Q: What is the target, and where does the binder sit?

A: It is a DUF4375 domain-containing protein from Bacillales, and the sequence may cover just one domain. The site is a helical surface with adjoining loops, mixing hydrophobic and charged side chains.

Q: These are the sequences.

Target: MKNIKEISAFYYLCLITGYYSKQDIIEWADRCIAEFQFPYELIELSLSKGRSLNYIASILKSIYAKDVLNEPLYKLLGLLVQNLEDDQITNDDFFTYLNRILSEGSVFTINEELHHAIDRLDDGYYLATEGIYGDLDTLKDKAIEDLKKYKEYISIFEEA

Starting 80-residue minibinder: PRRRDDDDEDDEDDDEDEEFTPEEVLENYKRLLRRVGKAFQKSMKKNGGQAEEIKAQYIQYLAFIEAKTEKEMAEVLARQ

Co-folded model of the target and the binder:
């Protein structure tokens, strides 16, 4: 399996943020198994229907072996921006994913500039939805502008 | 404005393992055997010059799947 560590870290991040479901992880494992050149952990994932999120997440972590990998985060951000631009996800979903990235970021080290950018967008969403400051349309445009550079990472790890 | 302020905590219980029935354990086993068997057949067609290595790997995958399924079944039956 090429890039299996990076791909597993990407699926871990997608799972803990809620961007992918447990079923999405299992389907990925089954697709990898179809190529007949796969680590045994993918068998464990394929057998994990009905297991908790934490159980599935722990198998993914065992594959990437605690490495801190930034490119999986950049790929997720690119996908989120593209989906927001294309109306494939709502504003609420998008900002929920950003919030989860801030709170669940054990798989990667976010550089301070990126962390600050995500944190400001998260705070802006809270202020807008509470009626304290700003509006959601302006914030959507800001999020796209701030994060659009990550769209170039959408195509990494294309093969299982 | 979700995870930072007021989300309903009890709606996150999908983190818990479901209690499998023996039938569900068998269903997972059969599904995985079918997929690995299809992958084996495809690999034998594509890489016939490596047939002995592919067969050896297939046997190892089957042994691993069987061991995992036996452990799962034993745990399920112990909880019954």
């Amino acid at each position: 399996m090429k890039n299996i560590k990076e791909i597993s870290a990407f699926y871990y991040l997608c799972l803990i943020t809620g961007y992918y479901s447990k079923q999405d992880i299992i389907e990925w494992a089954d697709r990898c198994i179809a190529e007949f050149q796969f680590p045994y952990e993918l068998i464990e994932l394929s057998l994990s229907k009905g297991r908790s999120l934490n159980y599935i997440a722990s198998i993914l972590k065992s594959i990437y072996a605690k490495d801190v990998l930034n490119e999986p985060l950049y790929k997720l951000l690119g996908l989120l921006v593209q989906n927001l631009e294309d109306d494939q996800i709502t504003n609420d979903d998008f900002f929920t994913y950003l919030n989860r990235i801030l709170s669940e970021g054990s798989v990667f080290t976010i550089n301070e500039e990126l962390h600050h950018a995500i944190d400001r967008l998260d705070d802006g969403y809270y202020l807008a939805t509470e009626g304290i400051y700003g509006d959601l349309d302006t914030l959507k445009d800001k999020a796209i502008e701030d994060l659009k550079k990550y769209k170039e990472y959408i195509s990494i790890f294309e093969e299982a | 404005p979700r995870r930072r302020d007021d989300d309903d905590e009890d709606d996150e219980d999908d983190d818990e393992d479901e209690e499998f029935t023996p039938e569900e354990v068998l269903e997972n086993y059969k599904r995985l055997l079918r997929r690995v068997g299809k992958a084996f057949q495809k690999s034998m067609k594509k890489n016939g010059g490596q047939a002995e290595e592919i067969k050896a790997q297939y046997i190892q995958y089957l042994a691993f799947i069987e061991a995992k399924t036996e452990k799962e079944m034993a745990e399920v039956l112990a909880r019954q």

How do they meet?

A: The binder's two helices lie against the target's Ile33, Phe36, Tyr40, Ile43 and Leu47, while its acidic N-terminal loop runs past the target's Gly50, Arg51 and Ser52. Every structure and outcome here is computed, with no experimental confirmation. Each step is compared with the parent, the best design so far.

Q: Do Arg3→Asp and Asn28→Leu make the binder bind better?

A: Yes, predicted binding goes up, and this becomes the parent. Binder Arg3 only grazes the target's Arg100, and Asp3 has no lasting contact. In the first helix, Asn28 skims the target's Leu47 and Lys49, whereas Leu28 packs against Lys49. Better packing and less like-charge repulsion are both plausible, but neither mutation is isolated.

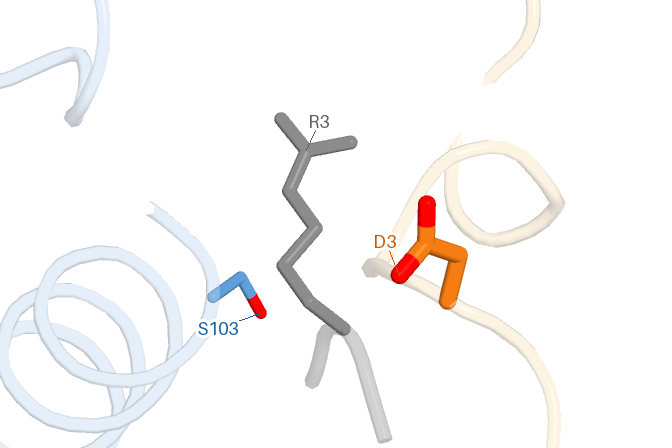
Arg3→Asp near the target's Ser103, with the old binder laid onto the new pose; old side chains are gray, new ones orange and target residues blue. In every panel, a dashed line is a polar contact in that particular model; some don't hold up in repeat predictions, and the text doesn't count them.

Q: Is Ser43→Leu with Gln60→Ile an improvement?

A: No, a large predicted regression. In the parent, Ser43 in the first helix touches the target's Phe36, and Gln60 in the second hydrogen-bonds to the target's Tyr40. The variant cannot be placed reliably, so crowding by leucine and loss of that bond remain guesses.

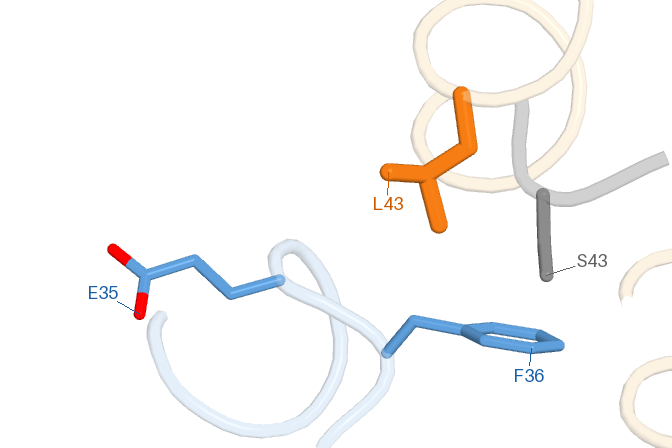
Ser43→Leu beside the target's Glu35 and Phe36.

Q: Any binding penalty from Phe64→Val?

A: Yes, a predicted penalty. Phe64, in the binder's second helix, spans the target's Tyr40, Ile43 and Glu44. Valine keeps the first two but no longer reaches Glu44, suggesting that this patch needs a large side chain.

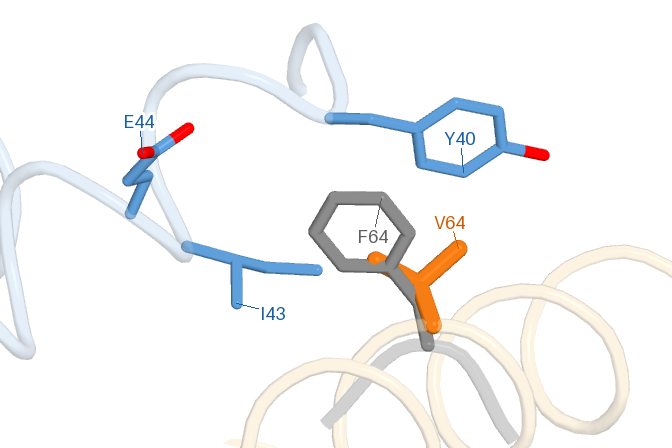
Phe64→Val with the target's Tyr40, Ile43 and Glu44.

Q: Would Glu16→Asp with Gln57→Glu give me a better binder?

A: No, one predicted to be much worse. Binder loop residue 16 is marginal either way. In the second helix, Gln57 hydrogen-bonds to the target's Tyr40, while Glu57 bonds to the target's Gln37 instead, and the pose shifts. A new negative charge may suit this acidic neighbourhood poorly, though the shorter Asp16 could also contribute.

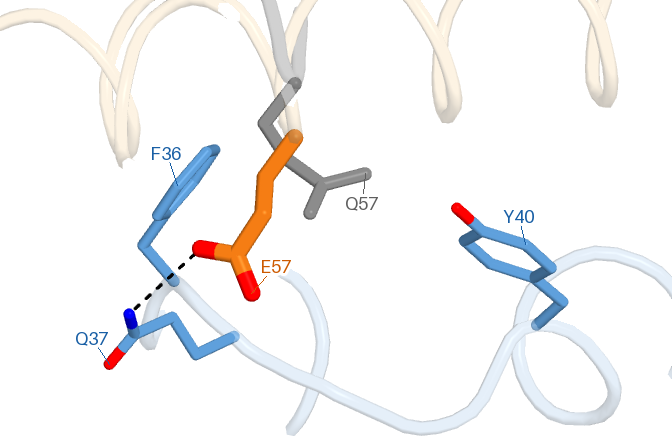
Gln57→Glu among the target's Phe36, Gln37 and Tyr40.

Q: True or false: Glu16→Gly with Phe40→Leu would cost some binding.

A: True, the predicted loss is large. Binder residue 16 still only brushes the target, and Leu40 in the first helix still meets the target's Phe36. Binder Leu28 loses the target's Lys49, but the contacts do not settle the cause. Glycine may loosen the loop, or leucine may fit less well than the ring.

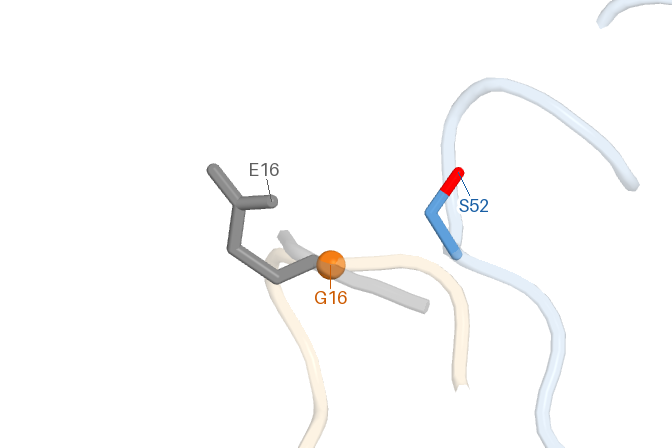
Glu16→Gly near the target's Ser52.

Q: How does Glu72→Phe compare with the parent?

A: It is predicted to bind about equally. Glu72, late in the binder's second helix, forms a salt bridge with the target's Arg51, and phenylalanine packs against that arginine instead. The charge pair appears replaceable.

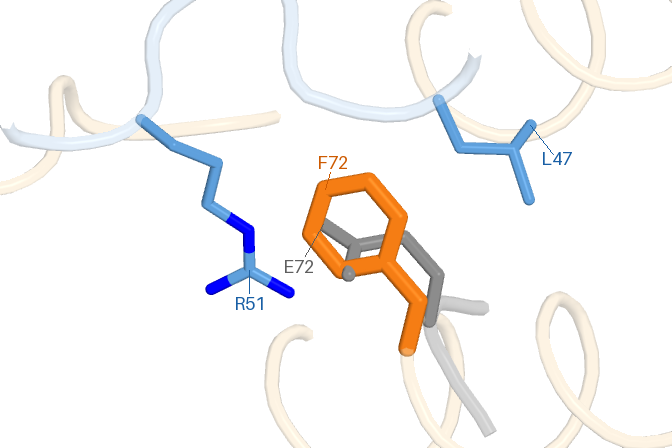
Glu72→Phe with the target's Leu47 and Arg51.

Q: Do Tyr58→Leu and Gln60→Met improve binding?

A: No, predicted binding is far worse. The parent's second helix uses Tyr58 against the target's Phe36 and Gln60 to hydrogen-bond with the target's Tyr40. No dependable pose emerges for the variant. This is another pair that removes Gln60, which casts suspicion on that loss without isolating it.

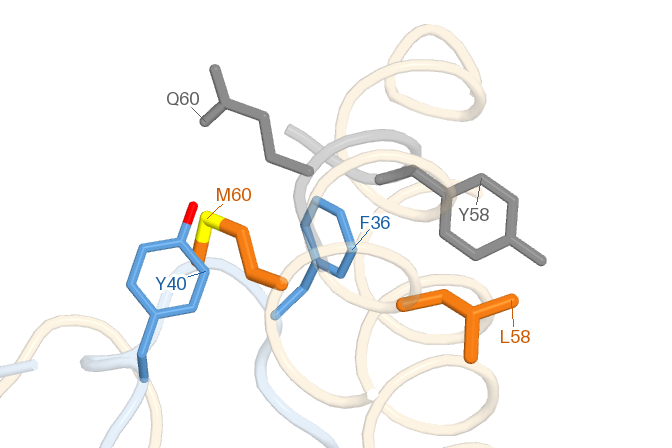
Gln60→Met and Tyr58→Leu near the target's Phe36 and Tyr40, with the variant laid onto the earlier design's pose.

Q: Does Glu18→Pro represent an improvement?

A: No, a large regression in the prediction. Binder loop residue Glu18 makes a backbone-to-backbone hydrogen bond with the target's Gly50. Proline only skims Gly50 and Arg51, and the pose moves. It lacks an amide hydrogen and restricts the backbone, either of which could break this pairing.

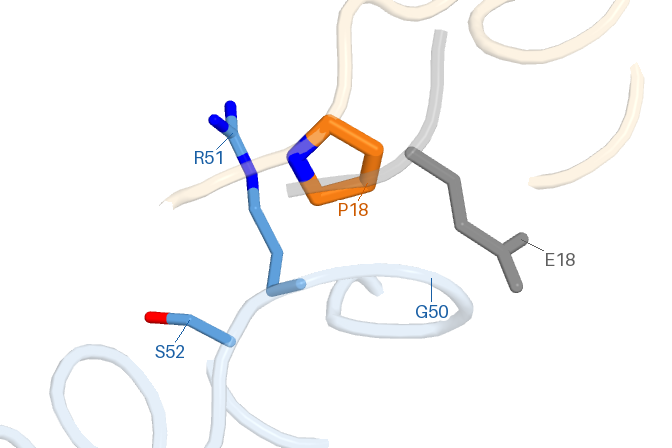
Glu18→Pro beside the target's Gly50, Arg51 and Ser52.

Q: Any penalty from Glu16→Val with Arg35→Leu?

A: None; they bring a predicted bonus and make the new parent. Binder residue 16 stays peripheral. In the first helix, Arg35 contacts the target's Ile33 and forms a salt bridge with its Asp30. Leu35 packs against both and adds Ala34, while binder Arg31 takes over the bridge and hydrogen-bonds to the target's Ser46. That division of labour may explain the gain, although Val16 could share the credit.

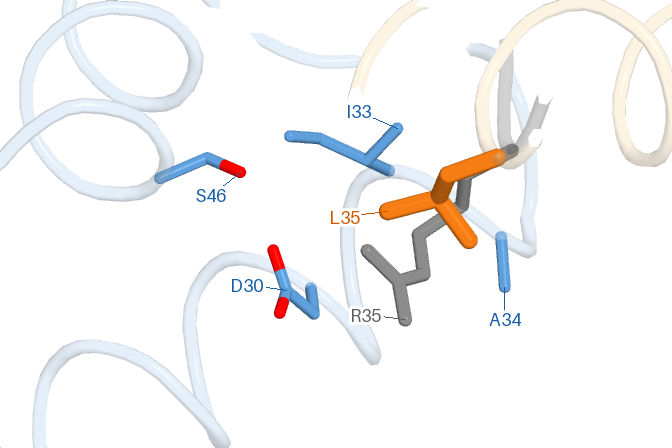
Arg35→Leu with the target's Asp30, Ile33, Ala34 and Ser46.

Q: Would ordering Tyr58→Lys with Tyr61→Trp give me a better binder?

A: No, a much worse one by prediction. Both sit in the binder's second helix. Lys58 nearly loses the target's Phe36. Tyr61 hydrogen-bonds to the backbone of the target's Phe36 and Phe38, whereas tryptophan touches more residues but makes neither bond. Broader contact apparently cannot make up for what the two tyrosines supply.

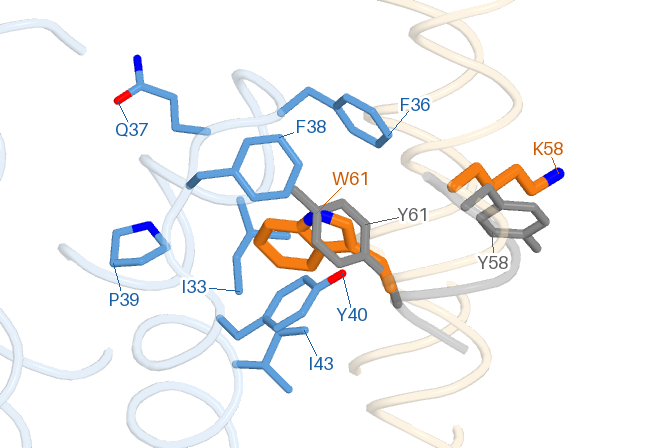
Tyr61→Trp and Tyr58→Lys with the target's Ile33, Phe36, Gln37, Phe38, Pro39, Tyr40 and Ile43.

Q: True or false: Phe40→Met with Lys42→His would cost some binding.

A: False; predicted binding is retained, and the parent stays. Binder Met40 still packs against the target's Phe36, and His42 gives up only a glancing contact with the target's Glu35. Flexible methionine seems able to stand in for the ring, at least in this pair.

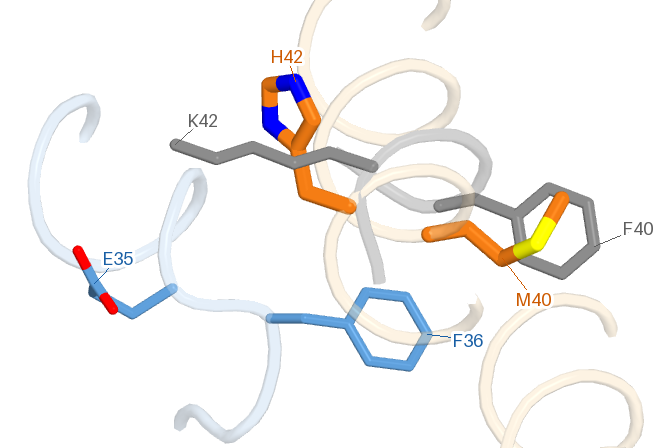
Phe40→Met and Lys42→His near the target's Glu35 and Phe36.

Q: Describe how Ile65→Val binds compared with the parent.

A: More weakly, in the prediction. Both side chains reach from the binder's second helix to the target's Ile43, and binder Arg31 loses a hydrogen bond to the backbone of the target's Ser46. One carbon fewer may loosen the fit, but the contacts give no firm explanation.

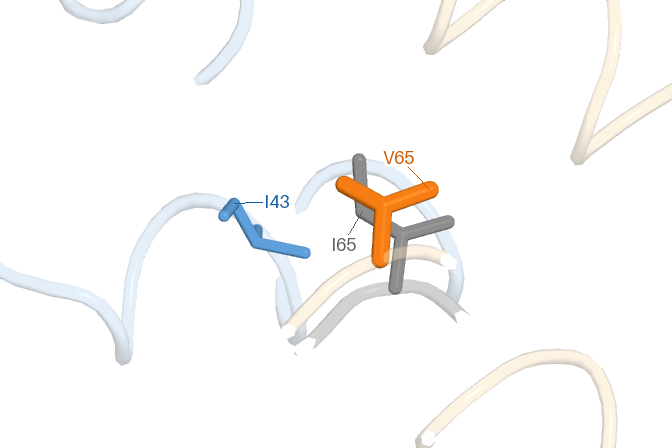
Ile65→Val against the target's Ile43.

Q: Does Asp15→Ser make it bind better?

A: No, predicted binding stays about the same. Asp15 in the binder's loop rests against the target's Ser52, and serine hardly reaches it. That contact seems to contribute little.

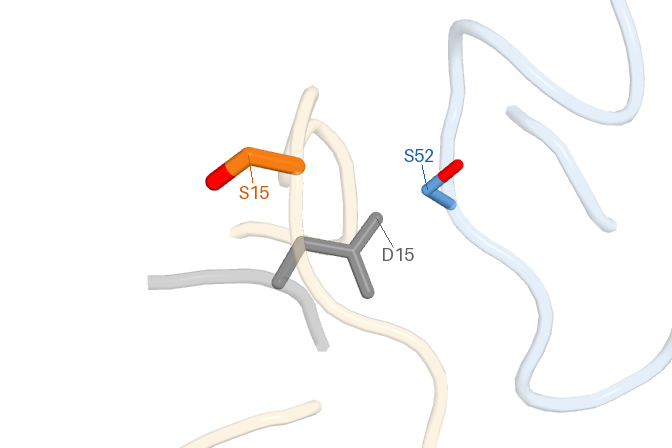
Asp15→Ser near the target's Ser52, with the old binder laid onto the new pose.

Q: Is Glu72→Asn an improvement?

A: Yes, a predicted improvement, and it is carried forward. The binder's salt bridge to the target's Arg51 becomes a hydrogen bond, and binder Asp14 gains backbone hydrogen bonds with the target's Ser52, Leu53 and Asn54. Since phenylalanine at 72 is merely equivalent, removing the charge is not enough. The short amide may let the loop settle better.

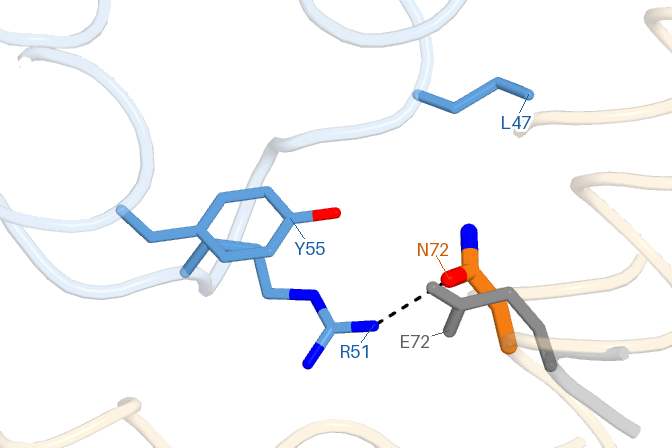
Glu72→Asn with the target's Leu47, Arg51 and Tyr55.

Q: Any penalty from Pro1→Asn?

A: None predicted, and no bonus either. Neither residue at the binder's N-terminus holds a steady contact with the target, so there is probably little to change.

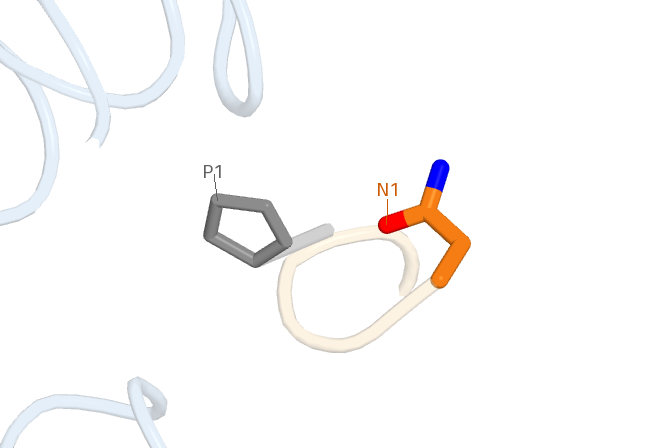
Pro1→Asn, with the old binder laid onto the new pose and no target residue close enough to draw.

Q: Would Phe40→Gly give me a better binder?

A: No, a far worse one is predicted. Without a side chain, binder residue 40 scarcely meets the target's Phe36, and binder Asp14 and Leu28 lose contacts too. Glycine probably leaves a gap and may also destabilize the first helix.

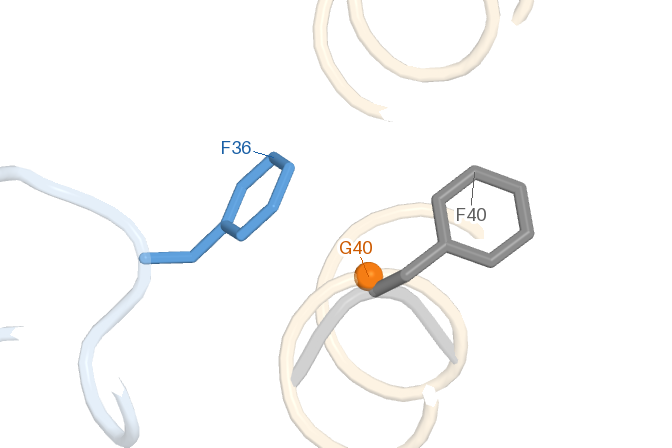
Phe40→Gly beside the target's Phe36.

Q: True or false: Phe64→Tyr with Ile65→Val would cost some binding.

A: False; binding holds level in the prediction, leaving the parent unchanged. Binder Tyr64 keeps a ring against the target's Tyr40 and Ile43 and hydrogen-bonds to its Glu44, while Val65 still touches Ile43. Val65 alone hurts an earlier parent, so tyrosine may be compensating, but the different backgrounds leave that uncertain.

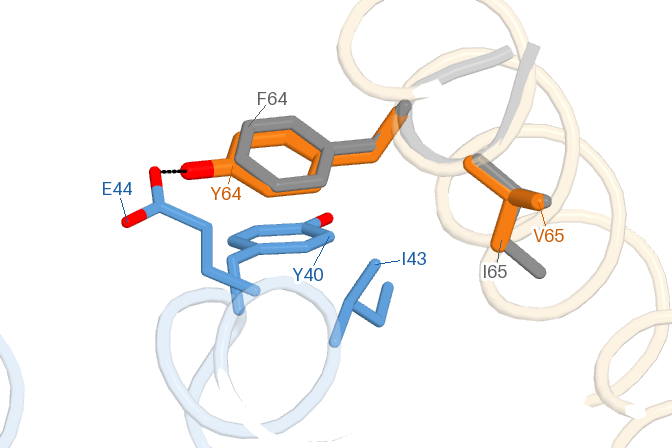
Phe64→Tyr and Ile65→Val with the target's Tyr40, Ile43 and Glu44.

Q: How does Tyr61→Gln compare with the parent?

A: It is predicted to bind more weakly. Binder Gln61 still touches the target's Phe36 and Phe38, but loses both backbone hydrogen bonds and the packing against the target's Tyr40 and Ile43. Binder Gln57 also lets go of Tyr40. Tyrosine seems to suit this spot by combining a ring with a well-placed hydroxyl.

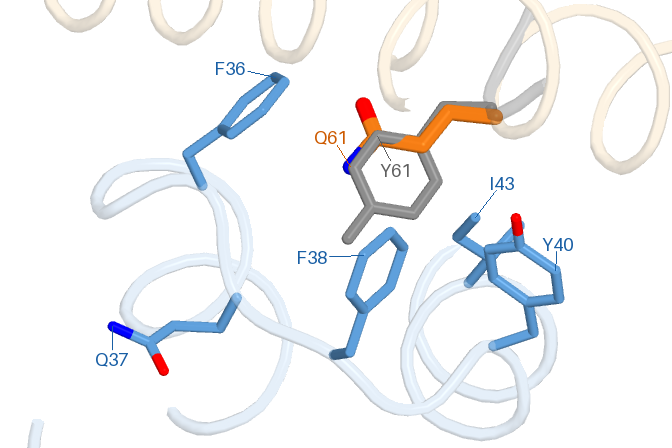
Tyr61→Gln among the target's Phe36, Gln37, Phe38, Tyr40 and Ile43.

Q: Do Pro1→Asn and Asp13→Gly make it bind better?

A: No, predicted binding is about the same. Binder residue 1 stays free, and Gly13 loses only a faint touch on the target's Ser52. A few contacts shift elsewhere, with no evident net effect.

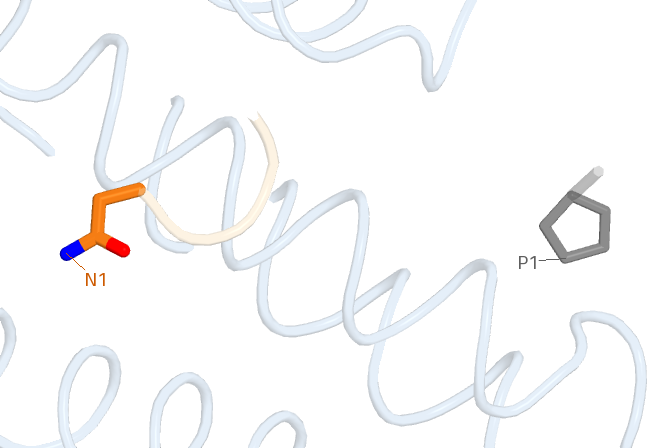
Pro1→Asn, with the old binder laid onto the new pose and no target residue near enough to show.

Q: Which design is best overall?

A: The one carrying Arg3→Asp, Glu16→Val, Asn28→Leu, Arg35→Leu and Glu72→Asn. It is predicted to bind far better than the start, with a confidently modelled interface.

Its sequence: PRDRDDDDEDDEDDDVDEEFTPEEVLELYKRLLRLVGKAFQKSMKKNGGQAEEIKAQYIQYLAFIEAKTEKNMAEVLARQ

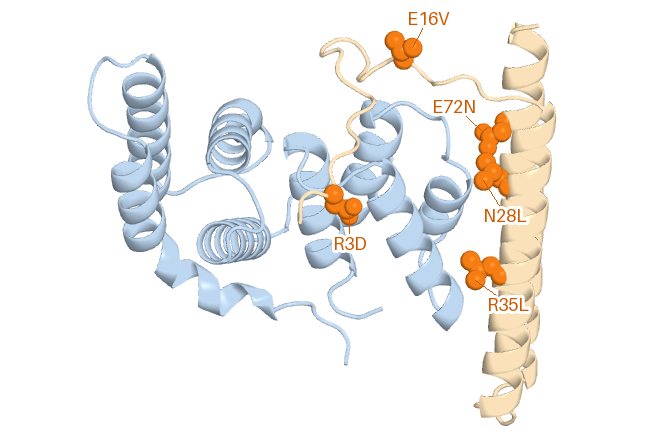
The final complex, with the target pale blue, the binder pale orange and side chains that differ from the start as orange spheres.

Q: What does this target want from a binder?

A: The predictions favor hydrophobic cover around the target's Phe36, Tyr40 and Ile43. On the binder, that means phenylalanine or perhaps methionine at 40, tyrosine at 61 to bond with the target's backbone, an aromatic ring at 64 and preferably isoleucine at 65. Binder Leu28 and Leu35 appear to extend that surface, and Ser43, Gln57, Tyr58 and Gln60 are safest kept, though all this rests on paired mutations.

At the edges, the predictions favor binder Arg31 facing the target's Asp30, a short neutral amide at 72 facing the target's Arg51, and a loop whose residues 14 and 18 pair with the target's backbone. Binder positions 1, 13 and 15 look tolerant. They disfavor proline at binder position 18, glycine at 40, valine at 64 and replacing Tyr61 with a side chain that loses its hydrogen bonds.